A tyrosine on a helix of the target, S-adenosylmethionine decarboxylase proenzyme, offers an aromatic face to an 81-residue minibinder. Around it, the site includes acidic side chains, a histidine and a loop bearing a phenylalanine. The structures and effects described here are computed predictions, plausible but unverified by experiment.

Target sequence: MKLTPEQVVQLHGFNNLTKSLSFNMYDICYTKTKEEREAYLEYIDEQYNAERLTHILKSVSDIIGAHVLNIAKQDYVPQGSSVTLLVSEGPVVEVPTESFAESPGPLPEAVVMQLDKSHITVHTYPEYHPTEGISTFRADIDVSTCGEISPLKALNYLIHSFDTDIMTIDYRVRGFTRDISGQKLFIDHDISSIQNYIPENVRRLYDMIDVNVYQEHIFHTKCKLRQFDLNNYLFGYTKDKLSPEEAEAITDQLQTEMHEIFYGKNMTPADQTSPEKAGTSARFISSK

Starting binder sequence: DIADLIAEIISLLIQLDALLEERGDDDDDDDFFDFLLSFFSGDDDDGSIDDEIQEIVSLIFYLIRQLVRQLSRLRFAQRLQ

Predicted complex (target, then binder):
Amino acid sequence: MKLTPEQVVQLHGFNNLTKSLSFNMYDICYTKTKEEREAYLEYIDEQYNAERLTHILKSVSDIIGAHVLNIAKQDYVPQGSSVTLLVSEGPVVEVPTESFAESPGPLPEAVVMQLDKSHITVHTYPEYHPTEGISTFRADIDVSTCGEISPLKALNYLIHSFDTDIMTIDYRVRGFTRDISGQKLFIDHDISSIQNYIPENVRRLYDMIDVNVYQEHIFHTKCKLRQFDLNNYLFGYTKDKLSPEEAEAITDQLQTEMHEIFYGKNMTPADQTSPEKAGTSARFISSK
Amino acid sequence: DIADLIAEIISLLIQLDALLEERGDDDDDDDFFDFLLSFFSGDDDDGSIDDEIQEIVSLIFYLIRQLVRQLSRLRFAQRLQ
Repeated sequence: MKLTPEQVVQLHGFNNLTKSLSFNMYDICYTKTKEEREAYLEYIDEQYNAERLTHILKSVSDIIGAHVLNIAKQDYVPQGSSVTLLVSEGPVVEVPTESFAESPGPLPEAVVMQLDKSHITVHTYPEYHPTEGISTFRADIDVSTCGEISPLKALNYLIHSFDTDIMTIDYRVRGFTRDISGQKLFIDHDISSIQNYIPENVRRLYDMIDVNVYQEHIFHTKCKLRQFDLNNYLFGYTKDKLSPEEAEAITDQLQTEMHEIFYGKNMTPADQTSPEKAGTSARFISSK
Repeated sequence: DIADLIAEIISLLIQLDALLEERGDDDDDDDFFDFLLSFFSGDDDDGSIDDEIQEIVSLIFYLIRQLVRQLSRLRFAQRLQ
């Protein structure tokens, strides 16, 4: 049963659980000529430069209840951006000094320093296929927190902040904390899947695959948008400027690229001739 | 295709307006803004947001995002010519 913040189990000392969320999204575009590829990169820089990304990460900080301490941001030449926010966790519950003397957690000064280790980062990677007229944009967002703050609260916002066609979401809880009886808690919330933190209406828009290691509190979800509208992936024109043959060929290239990104595996000729794809994430995990 | 997207968005906005009227008791502005805050916060544990309303708003946001993407790419490419 999930408890409200007011009903959280009373802990002995500070909550030292470490929570990491990685959100990786991909956008894709058909860019036939060198001029179109360069124009798409300029478009991406206009849409997702360091200033725009900083606003997104500040919103993430607000949603999870963290406070921004410092911002470092960079737009790179010729392409790509990075933003790092150093954040503090939400309000620190004051605990009487006497209880710290008996707690298994670190001393108050050490705890304050530990709480300042939280960060939110984004790195972007625009690139293009050397020969096939496909450009991609990837954003990697990482939210690392300590204590009661849940980075999962920002997940829906992140999905809606980008043109998210394909996303990979990783969540991990590390360490332990203790309740007032001294019993170890290796996780302070119920979770069976990252999908539980995505609204059902958003889930309906995506095909999703989970690969979880429950005993280790490691959760992995891959998502690919179900609907395909070619007009979303053209640059500077709509599909009505294409012959049906051209539109079909471009659609096949884009959908192949999307499948490869989603499964994390290049398609072979056998895969391309089969209507049912064999690339499940479970086989990838079992390989090592 | 852009015209179809706009028509679908308008249809969904009309449906949303009807649902908010039906479910709002007497607070029109605060209910809508509270919904937006809850939607973006992702914290709806107590079910304060109606599932039907959340479905419609989520779909509206998705379609607006796709519309903005298509328009932005068209206009940006035209500006460079």

The binder's third helix makes most of the starting contacts, running past the target's His160, Tyr43 and Phe235. Each design makes one change to the working design, the best so far. Changed residues belong to the binder, and their contact partners to the target.

The first design has methionine in place of Gln70, a third-helix residue that rests against Asn231 and hydrogen-bonds to Asn232. The change is predicted to impair binding, and no reliable bound arrangement emerges. Methionine lacks glutamine's amide, so the lost hydrogen bond may be responsible.

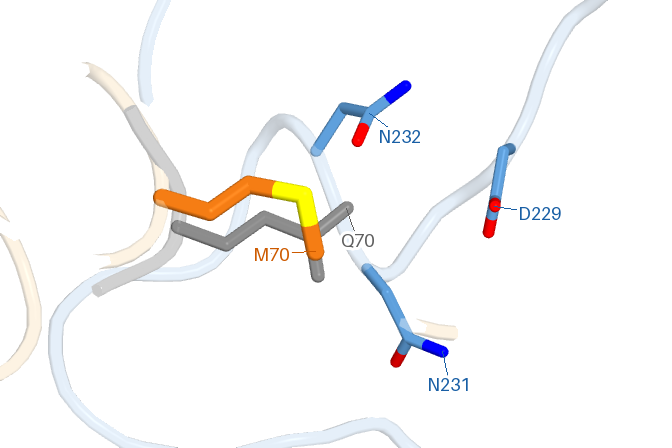
Methionine in place of Gln70 near target Asn231 and Asn232, with the old side chain gray, the new one orange and target residues blue. Only one of the repeated predictions is pictured each time, with dashes for its possible hydrogen bonds; the discussion ignores those that don't recur across predictions.

Next comes threonine in place of Arg65, which only grazes the target from Ile159 to Thr164 and at Tyr206. This design is a poorer predicted binder and cannot be placed with confidence. Arginine's faint contacts explain little, but a short, β-branched residue may suit the helix less well.

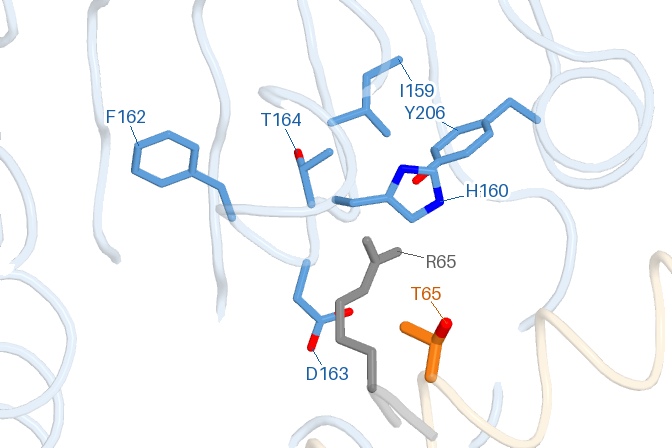
Threonine in place of Arg65, with target His160, Phe162 and Asp163.

Another design has lysine in place of Arg73, which forms a salt bridge with Asp27, lies against Tyr43 and Phe235, and hydrogen-bonds to the Asn232 backbone. It comes out behind in the prediction, with its position on the target uncertain. Lysine keeps the positive charge, so charge alone appears insufficient here.

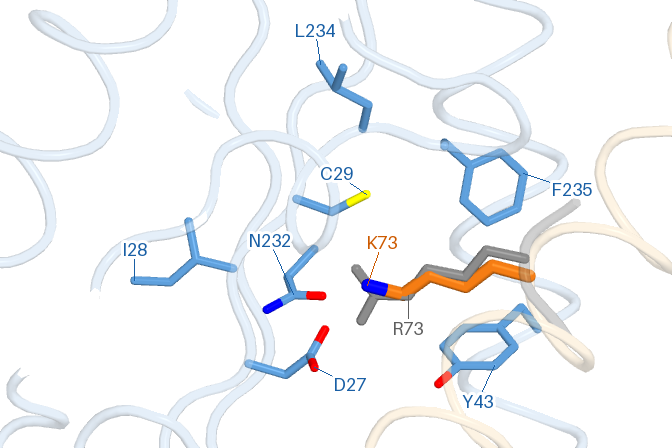
Lysine in place of Arg73, with target Asp27, Tyr43 and Phe235.

With isoleucine in place of the lightly engaged Arg65, the design is expected to be a weaker binder. Isoleucine touches Asp163, but the binder shifts and its Phe40 leaves target Tyr157. A branched hydrocarbon is probably a poor neighbor for aspartate.

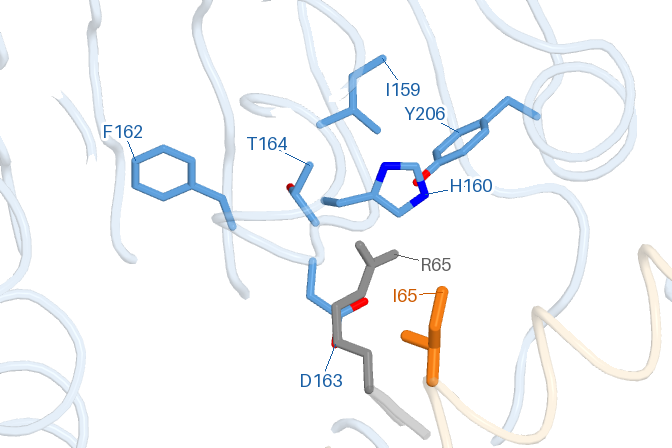
Isoleucine in place of Arg65, with target His160, Phe162 and Asp163.

Tyrosine in place of Gln66 alters a neighboring residue that hydrogen-bonds to Asn232. The change is predicted to impair binding and leaves no dependable model of the complex. The bulky ring may not fit where the flexible amide does.

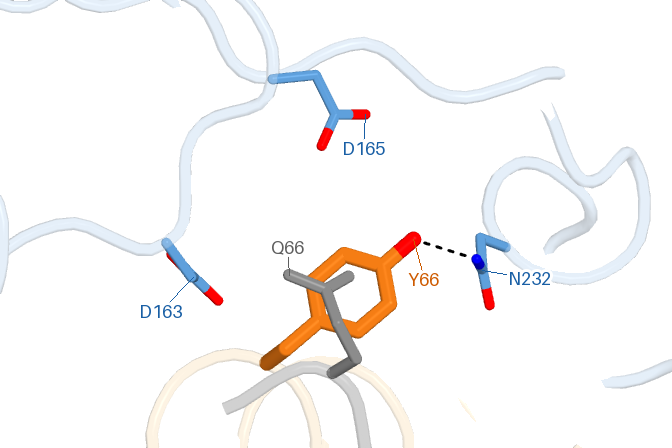
Tyrosine in place of Gln66, with target Asp163, Asp165 and Asn232.

In a binder loop, glutamate in place of Asp43 lengthens a side chain that just brushes Lys153. Predicted binding is essentially unchanged. Glutamate makes no lasting contact, suggesting that this position contributes little, and the aspartate stays.

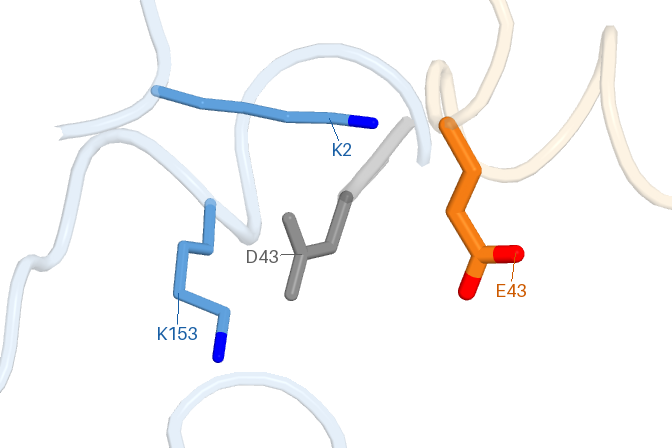
Glutamate in place of Asp43, with target Lys2 and Lys153.

Glutamine in place of Glu55 neutralizes a third-helix residue in marginal contact with Asn201 and Arg204. The design comes out level in the prediction. Glutamine still skims Arg204, so the charge seems to matter little at this stage, and the glutamate is retained.

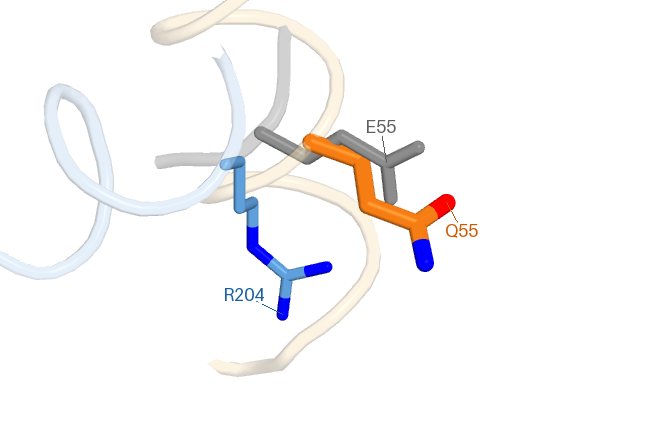
Glutamine in place of Glu55 near target Arg204, with the old binder overlaid on the new pose.

Methionine in place of Arg73 removes the charge that pairs with Asp27, beside Tyr43, Phe235 and the Asn232 backbone. The change is predicted to improve binding, and this becomes the working design. Methionine settles against Phe235 and Gly236, and the binder shifts. Its Ser58 gains a hydrogen bond to target His160, while binder Tyr62, Arg69 and Leu74 lose contacts with target Leu225, Asp165 and Tyr237, respectively. Given the lysine result, a flexible nonpolar chain seems to suit this aromatic patch better than a charged one, though the repositioning may also contribute.

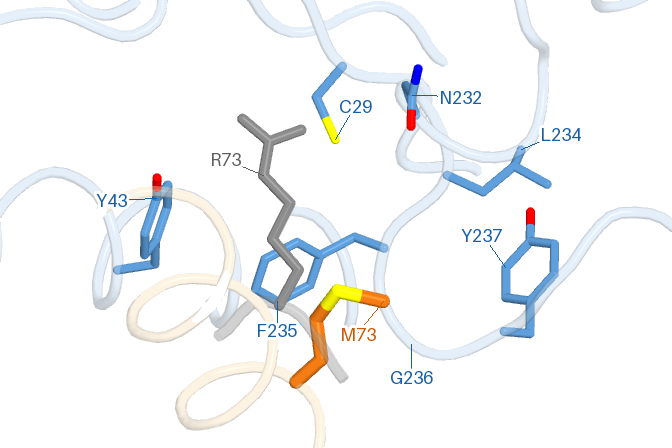
Methionine in place of Arg73, with target Tyr43, Phe235 and Gly236.

Tyrosine in place of Phe61 adds a hydroxyl to a third-helix ring that leans on His160. This design is a much poorer predicted binder. The ring still meets His160, and binder Arg69 even gains a salt bridge with target Asp163, so the contacts do not explain the loss. The hydroxyl may be costly to bury.

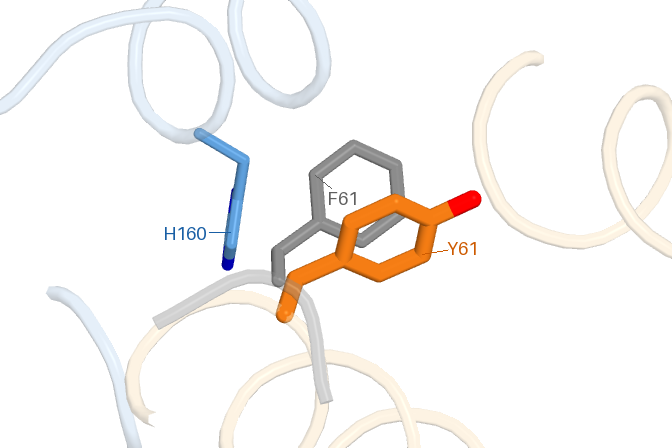
Tyrosine in place of Phe61, with target His160.

Near the end of the same helix, glycine in place of Arg79 removes the salt-bridge partner of Glu42. The design comes out behind in the prediction. Glycine makes no persistent contact, and binder Ser58 loses its hydrogen bond to target His160. Both the missing charge and glycine's tendency to loosen helices could contribute.

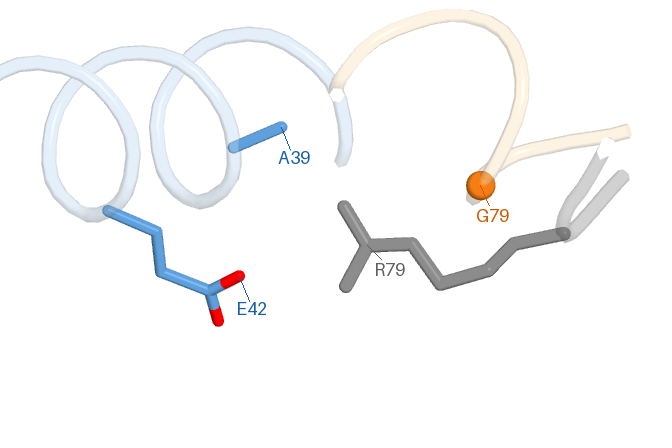
Glycine in place of Arg79, with target Ala39 and Glu42.

The following design has glutamate in place of Ser58, which sits against His160 and hydrogen-bonds to it and to Asn201. It is expected to be a far weaker binder. Glutamate bonds to Asn156 and His160, but the Asn201 bond is gone and binder Phe61 no longer rests on His160. The larger, charged group probably crowds this spot.

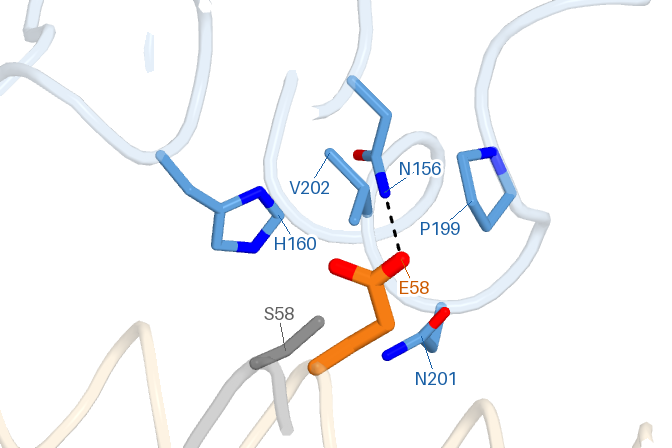
Glutamate in place of Ser58, with target Asn156, His160 and Asn201.

One helical turn earlier, threonine in place of Gln54 shortens a side chain that hydrogen-bonds to Asn156 and touches Pro199. The change is predicted to impair binding. Threonine keeps neither contact, presumably because it cannot reach.

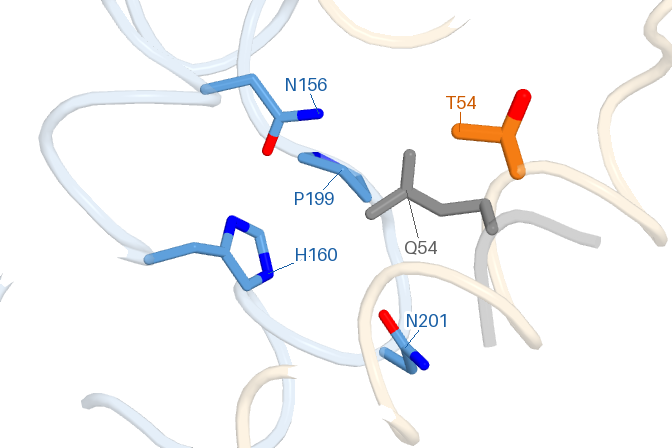
Threonine in place of Gln54, with target Asn156 and Pro199.

Histidine in place of Arg75 alters the third-helix residue that forms a salt bridge with Glu46. The result is a poorer predicted binder. Histidine, shorter and mostly uncharged, has no stable partner. Binder Gln66 and Gln70 gain contacts with target Asn232, and binder Arg69 with target Asp163, but these apparently do not make up for the lost ion pair.

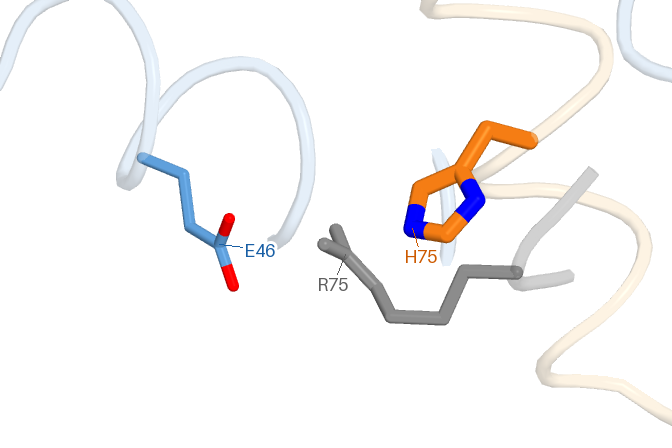
Histidine in place of Arg75, with target Glu46.

Aspartate in place of Ser72 puts a charge on a third-helix position that lies against Tyr43. The design comes out far behind in the prediction. Aspartate still touches the ring, but binder Glu55 loses contact with target Asn201, and binder Ser58 its bond to target His160. A carboxylate is probably unwelcome against an aromatic face and near the acidic Glu46.

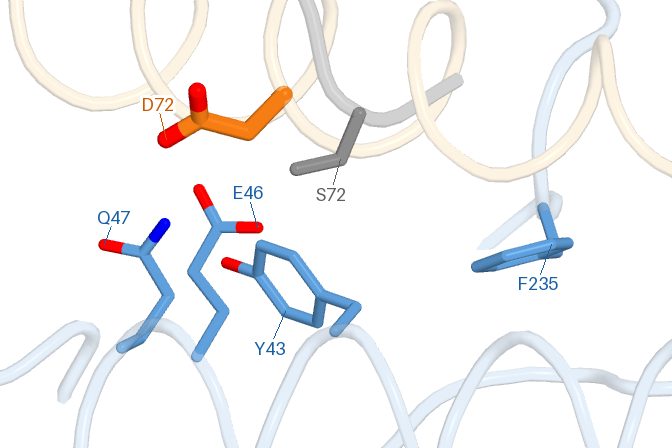
Aspartate in place of Ser72, with target Tyr43, Glu46 and Phe235.

Glutamate in place of Arg65 reverses the charge of a residue that now hydrogen-bonds to the His160 backbone and lies along Phe162 and Asp163. This design is expected to be a much weaker binder, and its placement is unreliable. Repulsion from Asp163 is a likely cause. Together with threonine and isoleucine, it suggests that this acidic loop prefers a long, positive side chain.

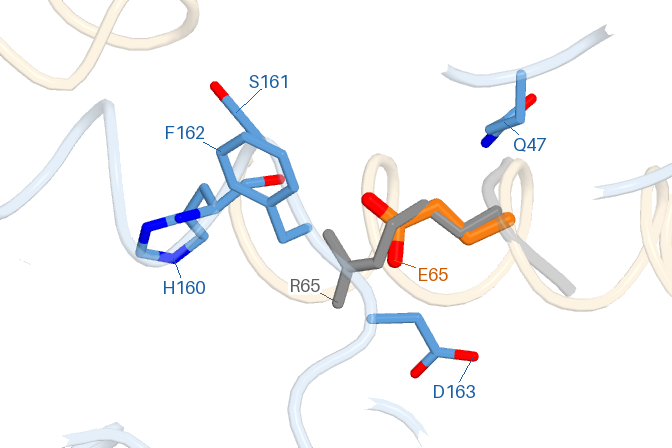
Glutamate in place of Arg65 near target His160, Phe162 and Asp163, with the variant overlaid on the earlier design's pose.

Alanine in place of Ser72 takes the hydroxyl off the residue facing Tyr43. The design is a better predicted binder, and the change is kept. Alanine maintains the ring contact, while binder Phe61 gains contact with target Tyr157 and binder Phe40 loses one with target His160. A small, nonpolar, helix-favoring residue probably fits this face best, consistent with the aspartate result.

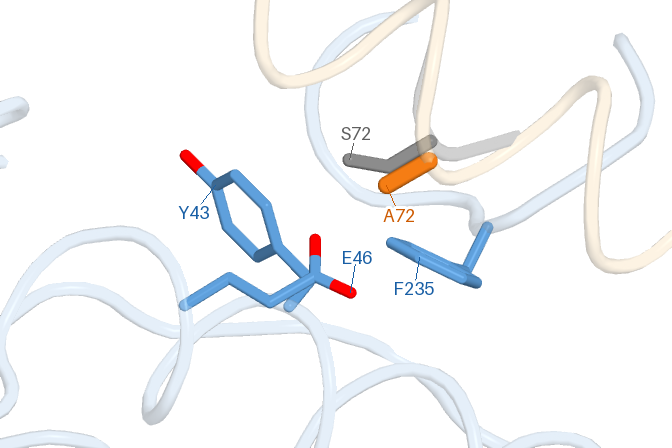
Alanine in place of Ser72, with target Tyr43, Glu46 and Phe235.

The best design overall carries alanine in place of Ser72 and methionine in place of Arg73. It is expected to be a far stronger binder than the starting design, and its interface is modelled with confidence.

Final binder sequence: DIADLIAEIISLLIQLDALLEERGDDDDDDDFFDFLLSFFSGDDDDGSIDDEIQEIVSLIFYLIRQLVRQLAMLRFAQRLQ

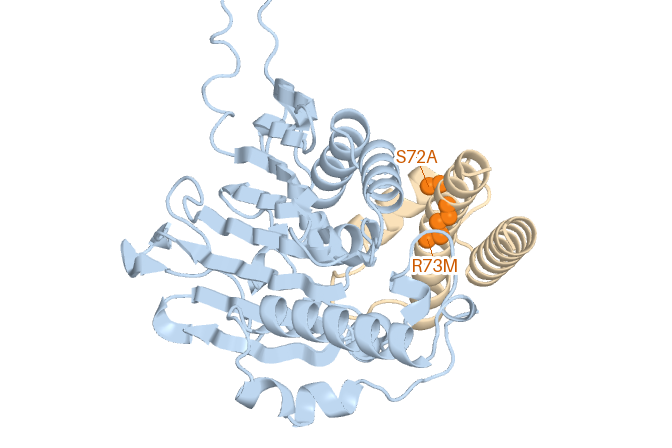
The final complex, with the target pale blue, the binder pale orange and the side chains that differ from the start as orange spheres.

The predictions favor a binder helix that covers the target's aromatic residues with nonpolar side chains: small Ala72 on Tyr43, flexible Met73 on Phe235, and Phe61 on Tyr157 and His160. Binder Phe76 beside target Phe235, and Leu37 and Phe40 beside target Ile63, extend this packing but are untested. The polar positions call for matched length and charge. Binder arginines 65, 75 and 79 pair with target Asp163, Glu46 and Glu42, respectively, while compact Ser58 bonds to target His160 and Asn201, and the longer Gln54 reaches target Asn156.

The predictions disfavor acids at binder positions 58, 65 and 72, tyrosine at 61, lysine at 73, and shorter side chains at 54, 65, 75 and 79. Tyrosine at 66 and methionine at 70 also fare poorly, though both are tested only in the starting design, where conservative changes at 43 and 55 make little difference.